Client: The target is the exodeoxyribonuclease 7 small subunit from Gemmatimonadota: MSLEGRLRRLEEIVGQLETQDLELDRALAIFEEGVVHVREAERALAAAELRVEELLGDGDTLSTRPLGVGEE

The starting antibody Fv has heavy (HC) and light (LC) chains, each numbered sequentially: VH: EVQLVESGGGLVQPGGSLRLSCAASGFTVEYHFIHWVRQAPGKGLEWVASIYPYSDLISYADSVKGRFTISADTSKNTAYLQMNSLRAEDTAVYYCARRLGPDGGGGPFNLPFAYWGQGTLVTVSS VL: DIQMTQSPSSLSASVGDRVTITCRASQSIYIYLAWYQQKPGKAPKLLIYSASNLESGVPSRFSGSRSGTDFTLTISSLQPEDFATYYCQQDFYVEQWTFGQGTKVEIK

In silico complex, binder last:
Amino acid sequence: MSLEGRLRRLEEIVGQLETQDLELDRALAIFEEGVVHVREAERALAAAELRVEELLGDGDTLSTRPLGVGEE
Amino acid sequence: EVQLVESGGGLVQPGGSLRLSCAASGFTVEYHFIHWVRQAPGKGLEWVASIYPYSDLISYADSVKGRFTISADTSKNTAYLQMNSLRAEDTAVYYCARRLGPDGGGGPFNLPFAYWGQGTLVTVSS
Amino acid sequence: DIQMTQSPSSLSASVGDRVTITCRASQSIYIYLAWYQQKPGKAPKLLIYSASNLESGVPSRFSGSRSGTDFTLTISSLQPEDFATYYCQQDFYVEQWTFGQGTKVEIK
């Protein structure tokens, strides 16, 4: 699953958890699915950040700067 | 009580097929990740595949992609592993497993496999 | 891909000894490491989750710790029923689920 797909699914999960009709067992299961996508999104972002730093370093004399991910 | 029972193992020739079943009780399969993990004789543990039936979220180990298909029948509370194009290196005990969830005191970020079946043996030999 | 390396591959110890098993991750997995015990002919049993949290019903002689990418399972006073193979598993890269190769503990 792509990073975009995981983020889209996470947005859907947040919407589902905000409904007043959701049964507790279902809410817990959907939240637990969300944990998987958070972990895999973190992995994908970390891999992308490292790739950007490598490409900027390959350009010689270019400065490396962190992506805006994880601000806070 | 959470329980998982595997079945469907047996002796099969290379290139053959088997379908394993993981019958669950004490929880609803639809809302949980179910994992298959295998162990070749005298060897370590290898994750094979996972399914989350509610969202049909499926993943496979590279060693089995294109040959194995994980599925679930929520009306029977059962997960399946369809194994095709079997090879000698697929010989193993196959376990199904489920994560430590809130019902077992697990937090939302703790994903290890707390519940395991007793396994079913698949032997692939000529 | 992430690799989990256990050491030693096997060890022998006497009842009452302190036993230490190490698992090293090839890259950061934060605290997301589990330890399992497997006795011959049985399914694995979860002992430790999130590096240091003891599963319910596991004796307090078992403990886990972390230093960076190095994780340790300790049995403070080895008992005869602790004869088993121990596996670590990372649960940070969850669509890659990686186990260590195992450590066999033999009682002298």

Consultant: All structures and binding effects here are predictions, not experimental findings.

Client: The first candidate combines HC Y31V, LC V94A and LC E95R. HC Y31 touches target R26 and A29, both LC backbones hydrogen-bond to target E40, and LC E95 pairs with target R6. Is it a better binder?

Consultant: No, it is predicted to be poorer, with no reliable placement. Smaller side chains and a positive charge facing target R6 may all contribute.

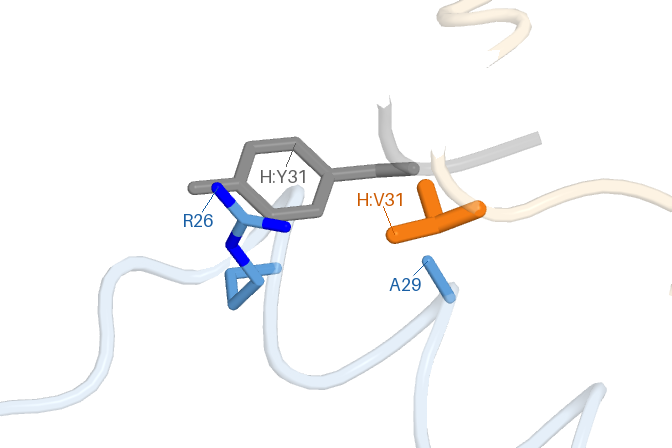
HC Y31V near target R26 and A29, with the old side chain gray, the new orange and target residues blue. Dashes in these pictures mark polar contacts in a single prediction; only those that persist from model to model count as bonds in the text.

Client: Next come HC Y52L, LC Y32L and LC F92I. HC Y52 touches target A29 and E33, hydrogen-bonding to the former's backbone; both LC rings meet target R39. Is binding kept, gained or lost?

Consultant: A gain is predicted, making this the current lead. HC L52 keeps both neighbors without the hydrogen bond, the LC replacements only graze target R39, and LC E95 gains a salt bridge to target R43. Less bulk may let the loops settle better.

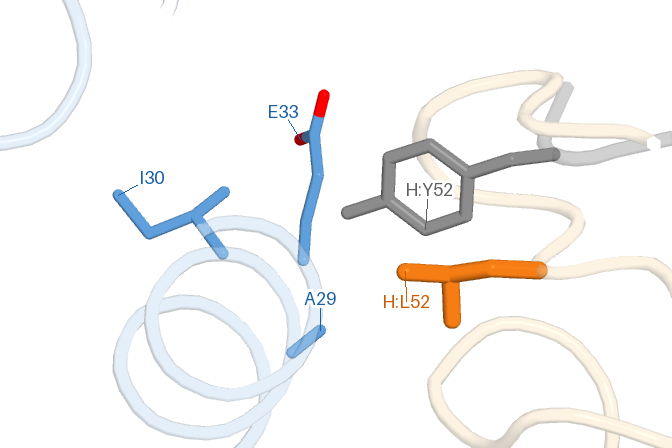
HC Y52L near target A29, I30 and E33.

Client: Do HC Y54N, HC R99T, LC I31T and LC Y93N hurt? HC Y54 covers target R26, A29 and I30, HC R99 pairs with target E32, and LC Y93 meets target R39 and R43.

Consultant: Yes, predicted binding suffers greatly, and no dependable arrangement emerges. Losing aromatic surfaces and a salt bridge together is a plausible cause.

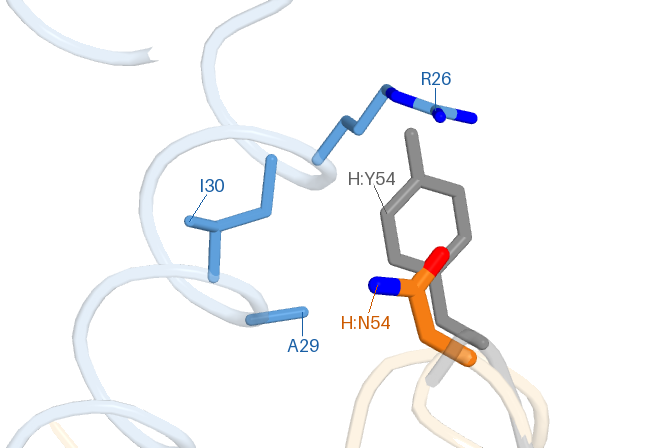
HC Y54N near target R26, A29 and I30.

Client: True or false: HC N110K, LC Y30R and LC L32I change little. HC N110 hydrogen-bonds to target R39, which LC L32 brushes; LC Y30 touches target V69 and G70.

Consultant: False; modelled binding deteriorates. LC R30 pairs with target E42, but the other replacements lack steady contacts, and salt bridges to target E32 and R43 disappear. Those losses probably outweigh the gain.

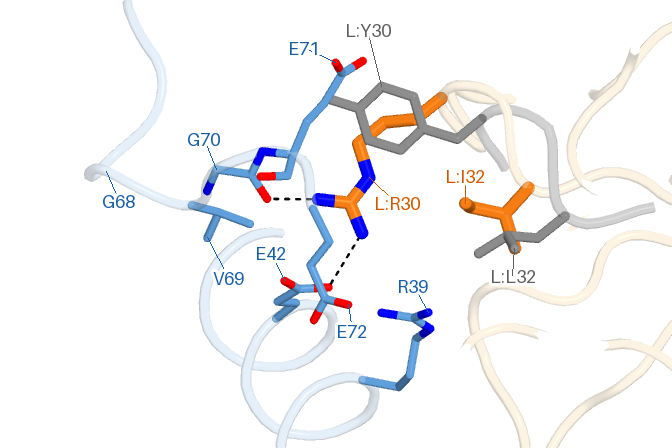
LC Y30R and LC L32I near target R39, E42 and G70.

Client: Evaluate HC F33V, HC L57D, HC R99G and HC F109Y. On the target, the old residues respectively touch E32 and V36; H37; E32; and F31 and V35.

Consultant: This is expected to fall far below the current lead. Its placement is uncertain, but removing the salt bridge to target E32 while adding an acid near that acidic stretch may be costly.

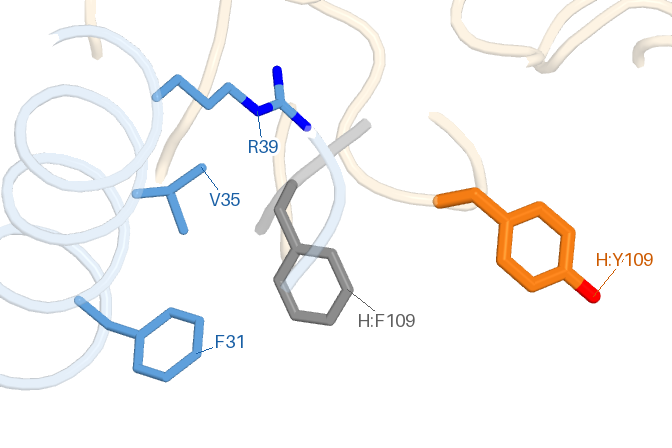
HC F109Y, overlaid on the earlier design's pose, near target F31, V35 and R39.

Client: LC I31 has no steady target contact. Does LC I31S make a better binder?

Consultant: No, they are predicted to be on par, so the current lead stays. Serine finds no steady partner either, which probably explains it.

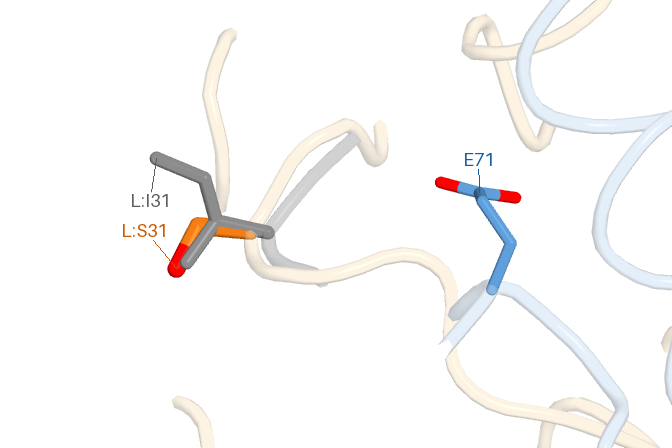
LC I31S near target E71.

Client: Consider HC L52I, LC D91L and LC Q96R. HC L52 touches target A29 and E33, LC D91 makes a backbone hydrogen bond with target R39, and LC Q96 meets target R43. Is binding kept, gained or lost?

Consultant: A large loss is expected. The contacts are unresolved, though an arginine beside target R43 could be repelled.

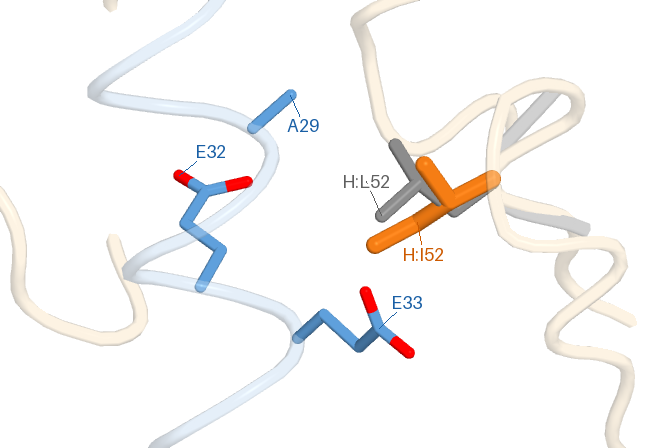
HC L52I near target A29, E32 and E33.

Client: HC L57 rests against target H37. Does HC L57Y hurt?

Consultant: No, it helps predicted binding and joins the current lead. Tyrosine spans target E33, V36 and H37. That broader coverage of the helix may pay in this setting, despite some contacts lost elsewhere.

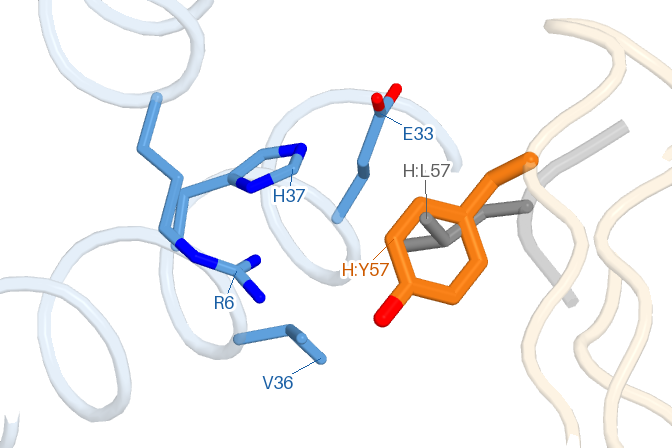
HC L57Y near target E33, V36 and H37.

Client: True or false: HC S55R, HC L111V and LC E95W change little. HC S55 hydrogen-bonds to target E33, HC L111 grazes target R39, and LC E95 engages target R6 and E40.

Consultant: False; computed binding deteriorates sharply, leaving no trustworthy complex. Bulky replacements may crowd these polar sites, and tryptophan cannot keep the salt bridge to target R6.

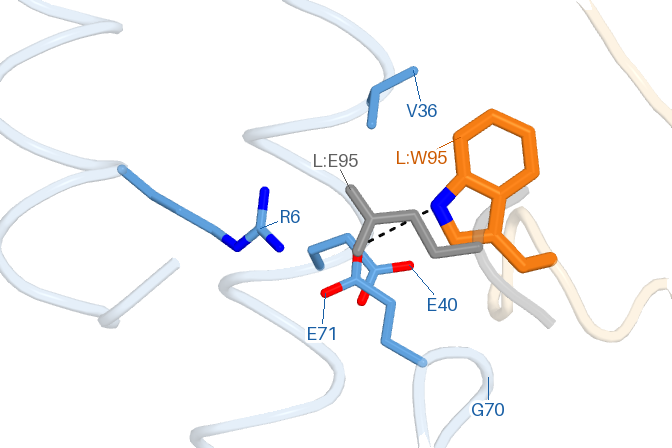
LC E95W near target R6, V36 and E40.

Client: Evaluate HC L52F, HC Y57R, HC F109H and LC Y93E. The old HC residues line the target helix from A29 to R39; LC Y93 touches target R39, E40 and R43.

Consultant: This is predicted to underperform badly, with no clear docking position. Exchanging several large rings for polar or charged groups may strip away too much nonpolar contact.

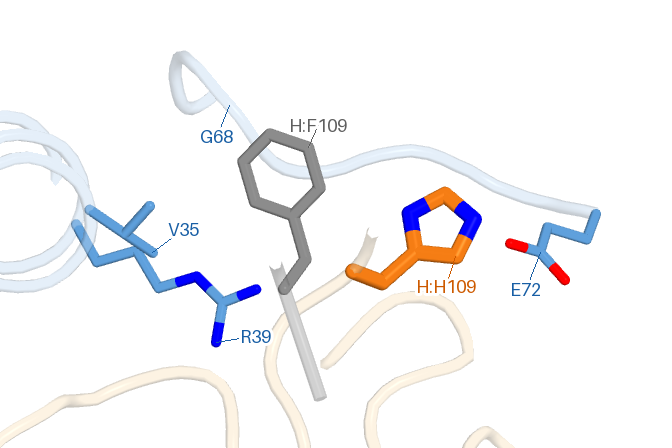
HC F109H, overlaid on the earlier design's pose, near target V35 and R39.

Client: Do HC F109Y, LC Y30K and LC D91A make a better binder? HC F109 touches target V35 and, like LC D91, makes a backbone hydrogen bond with target R39. LC Y30 meets target V69 and E71.

Consultant: No, modelled binding is on par, and the current lead stays. HC Y109 keeps its hydrogen bond but leaves target V35, and LC A91 loses contact. A salt bridge from LC K30 to target E42 may compensate.

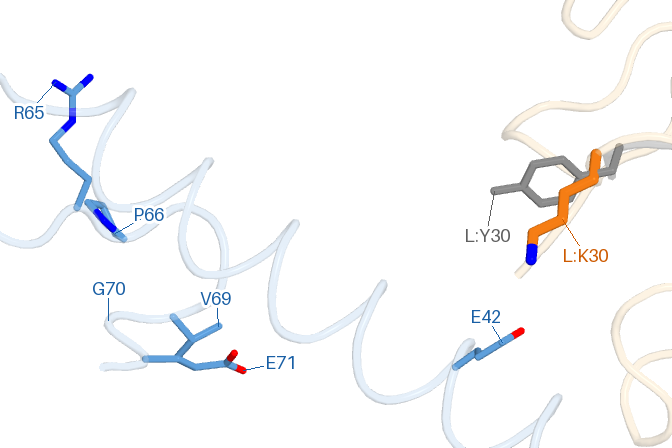
LC Y30K near target E42, V69 and E71.

Client: Now take HC F33L, HC G104D and LC Y93N. HC F33 touches target E32, E33 and V36, HC G104 has no steady partner, and LC Y93 covers target R39, E40 and R43. Is binding kept, gained or lost?

Consultant: A gain is expected, and all three carry forward. HC L33 touches target E32 and adds a backbone hydrogen bond there, LC N93 retains target R43, and HC D104 stays unengaged. HC D103 now reaches target L28, so the loops may fit better, though no single substitution can be credited.

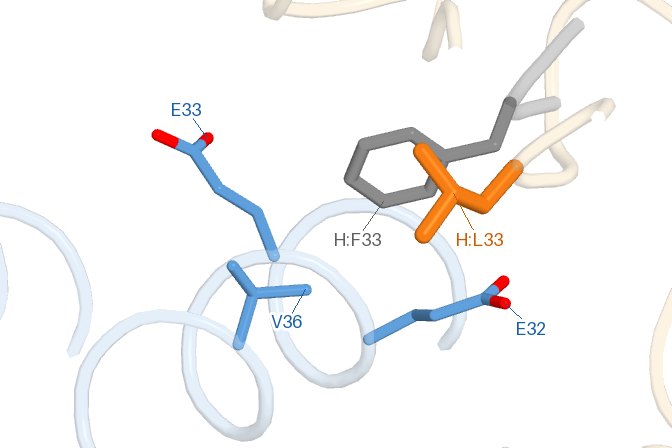
HC F33L near target E32, E33 and V36.

Client: HC Y57 covers target E33, V36 and H37. Does reverting it with HC Y57L hurt?

Consultant: No, predicted binding is essentially unchanged, and the current lead keeps tyrosine. Leucine now reaches target E33 and V36, suggesting that the ring's advantage depends on its surroundings.

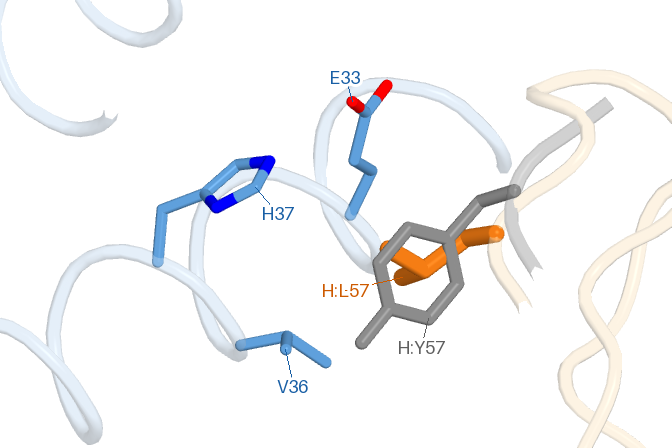
HC Y57L near target E33, V36 and H37.

Client: True or false: HC Y57L with HC D103L, LC I31S and LC Y49I changes little. HC D103 touches target L28 near the acidic D25; neither LC residue has a steady contact.

Consultant: False; modelled binding improves, giving a new current lead. HC L103 lies against target L24 and L28, and HC L57 against target E33 and V36. Trading charge repulsion for hydrophobic contact is a plausible reason, but HC D103L is never tested alone.

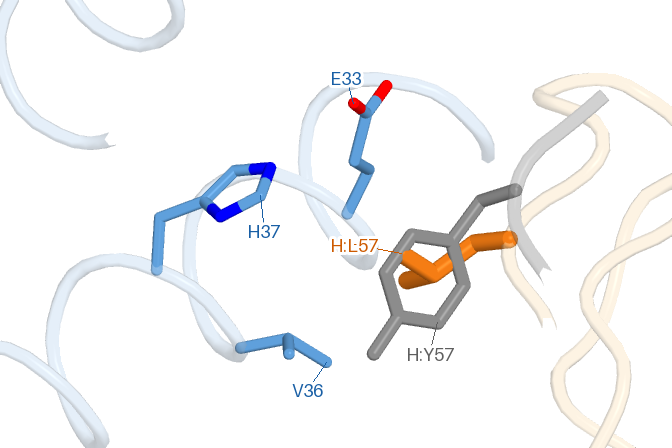
HC Y57L beside target E33, V36 and H37.

Client: Evaluate HC L33F, HC Y54R and HC L57V. On the target, the old residues respectively touch E32; R26, A29 and I30; and E33 and V36.

Consultant: This is expected to underperform greatly, without a credible binding geometry. Arginine may be repelled by target R26, and the shorter valine may reach the helix less well.

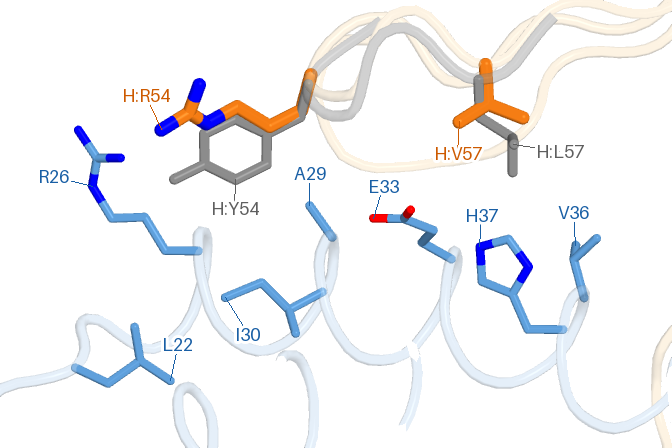
HC Y54R and HC L57V near target R26, I30, E33 and V36.

Client: Do HC L52G, HC L103F and LC S28D make a better binder? HC L52 touches target A29 and E33, HC L103 meets target L24 and L28, and LC S28 skims target A46.

Consultant: No, it is predicted to be far poorer. HC G52 loses contact, HC F103 keeps only target L28, and HC Y54 leaves target R26 and I30. Glycine may loosen the loop carrying that tyrosine.

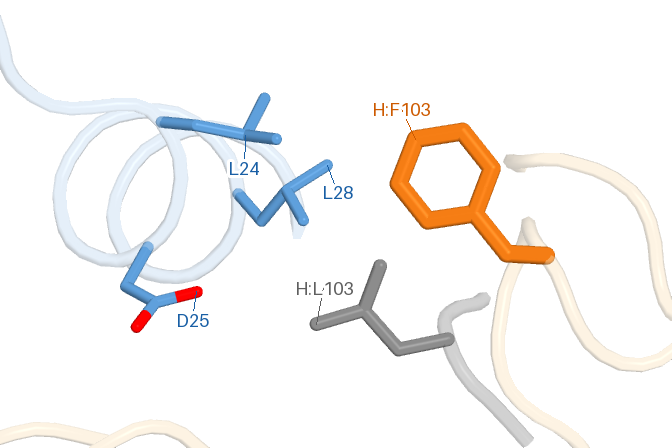
HC L103F near target L24, D25 and L28.

Client: Which design is best overall?

Consultant: The current lead, predicted to bind far better than the start. Its HC carries F33L, Y52L, D103L and G104D, and its LC carries I31S, Y32L, Y49I, F92I and Y93N: VH: EVQLVESGGGLVQPGGSLRLSCAASGFTVEYHLIHWVRQAPGKGLEWVASILPYSDLISYADSVKGRFTISADTSKNTAYLQMNSLRAEDTAVYYCARRLGPLDGGGPFNLPFAYWGQGTLVTVSS VL: DIQMTQSPSSLSASVGDRVTITCRASQSIYSLLAWYQQKPGKAPKLLIISASNLESGVPSRFSGSRSGTDFTLTISSLQPEDFATYYCQQDINVEQWTFGQGTKVEIK

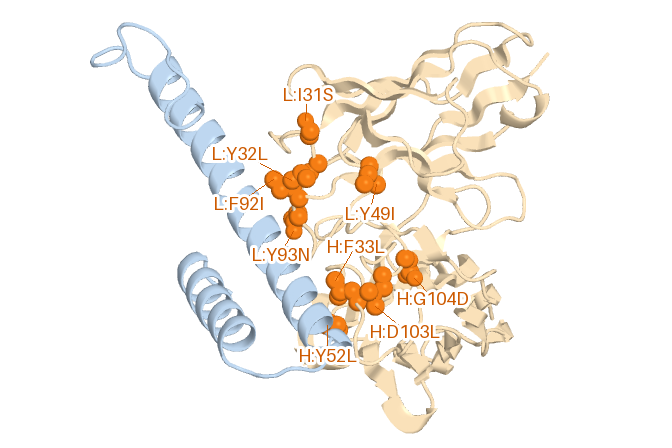
The final complex, with the target pale blue, the binder pale orange and side chains differing from the start as orange spheres.

Client: What does this target want from a binder?

Consultant: The predictions favor nonpolar contact along its helix: HC L103 at target L24 and L28, HC Y31 and HC Y54 around target R26 and A29, and HC F109 at target F31 and V35. Leucine suits HC 33 and HC 52, while HC 57 accepts leucine or tyrosine.

They also favor complementary polar groups: HC R99 with target E32, the small HC S55 with target E33, and LC E95 with target R6, alongside backbone hydrogen bonds to target R39 and E40.

They argue against removing those salt bridges, placing like charges together, replacing HC Y54 with asparagine or arginine, or cutting HC 52 to glycine. Most substitutions come in groups, so these individual preferences remain inferences.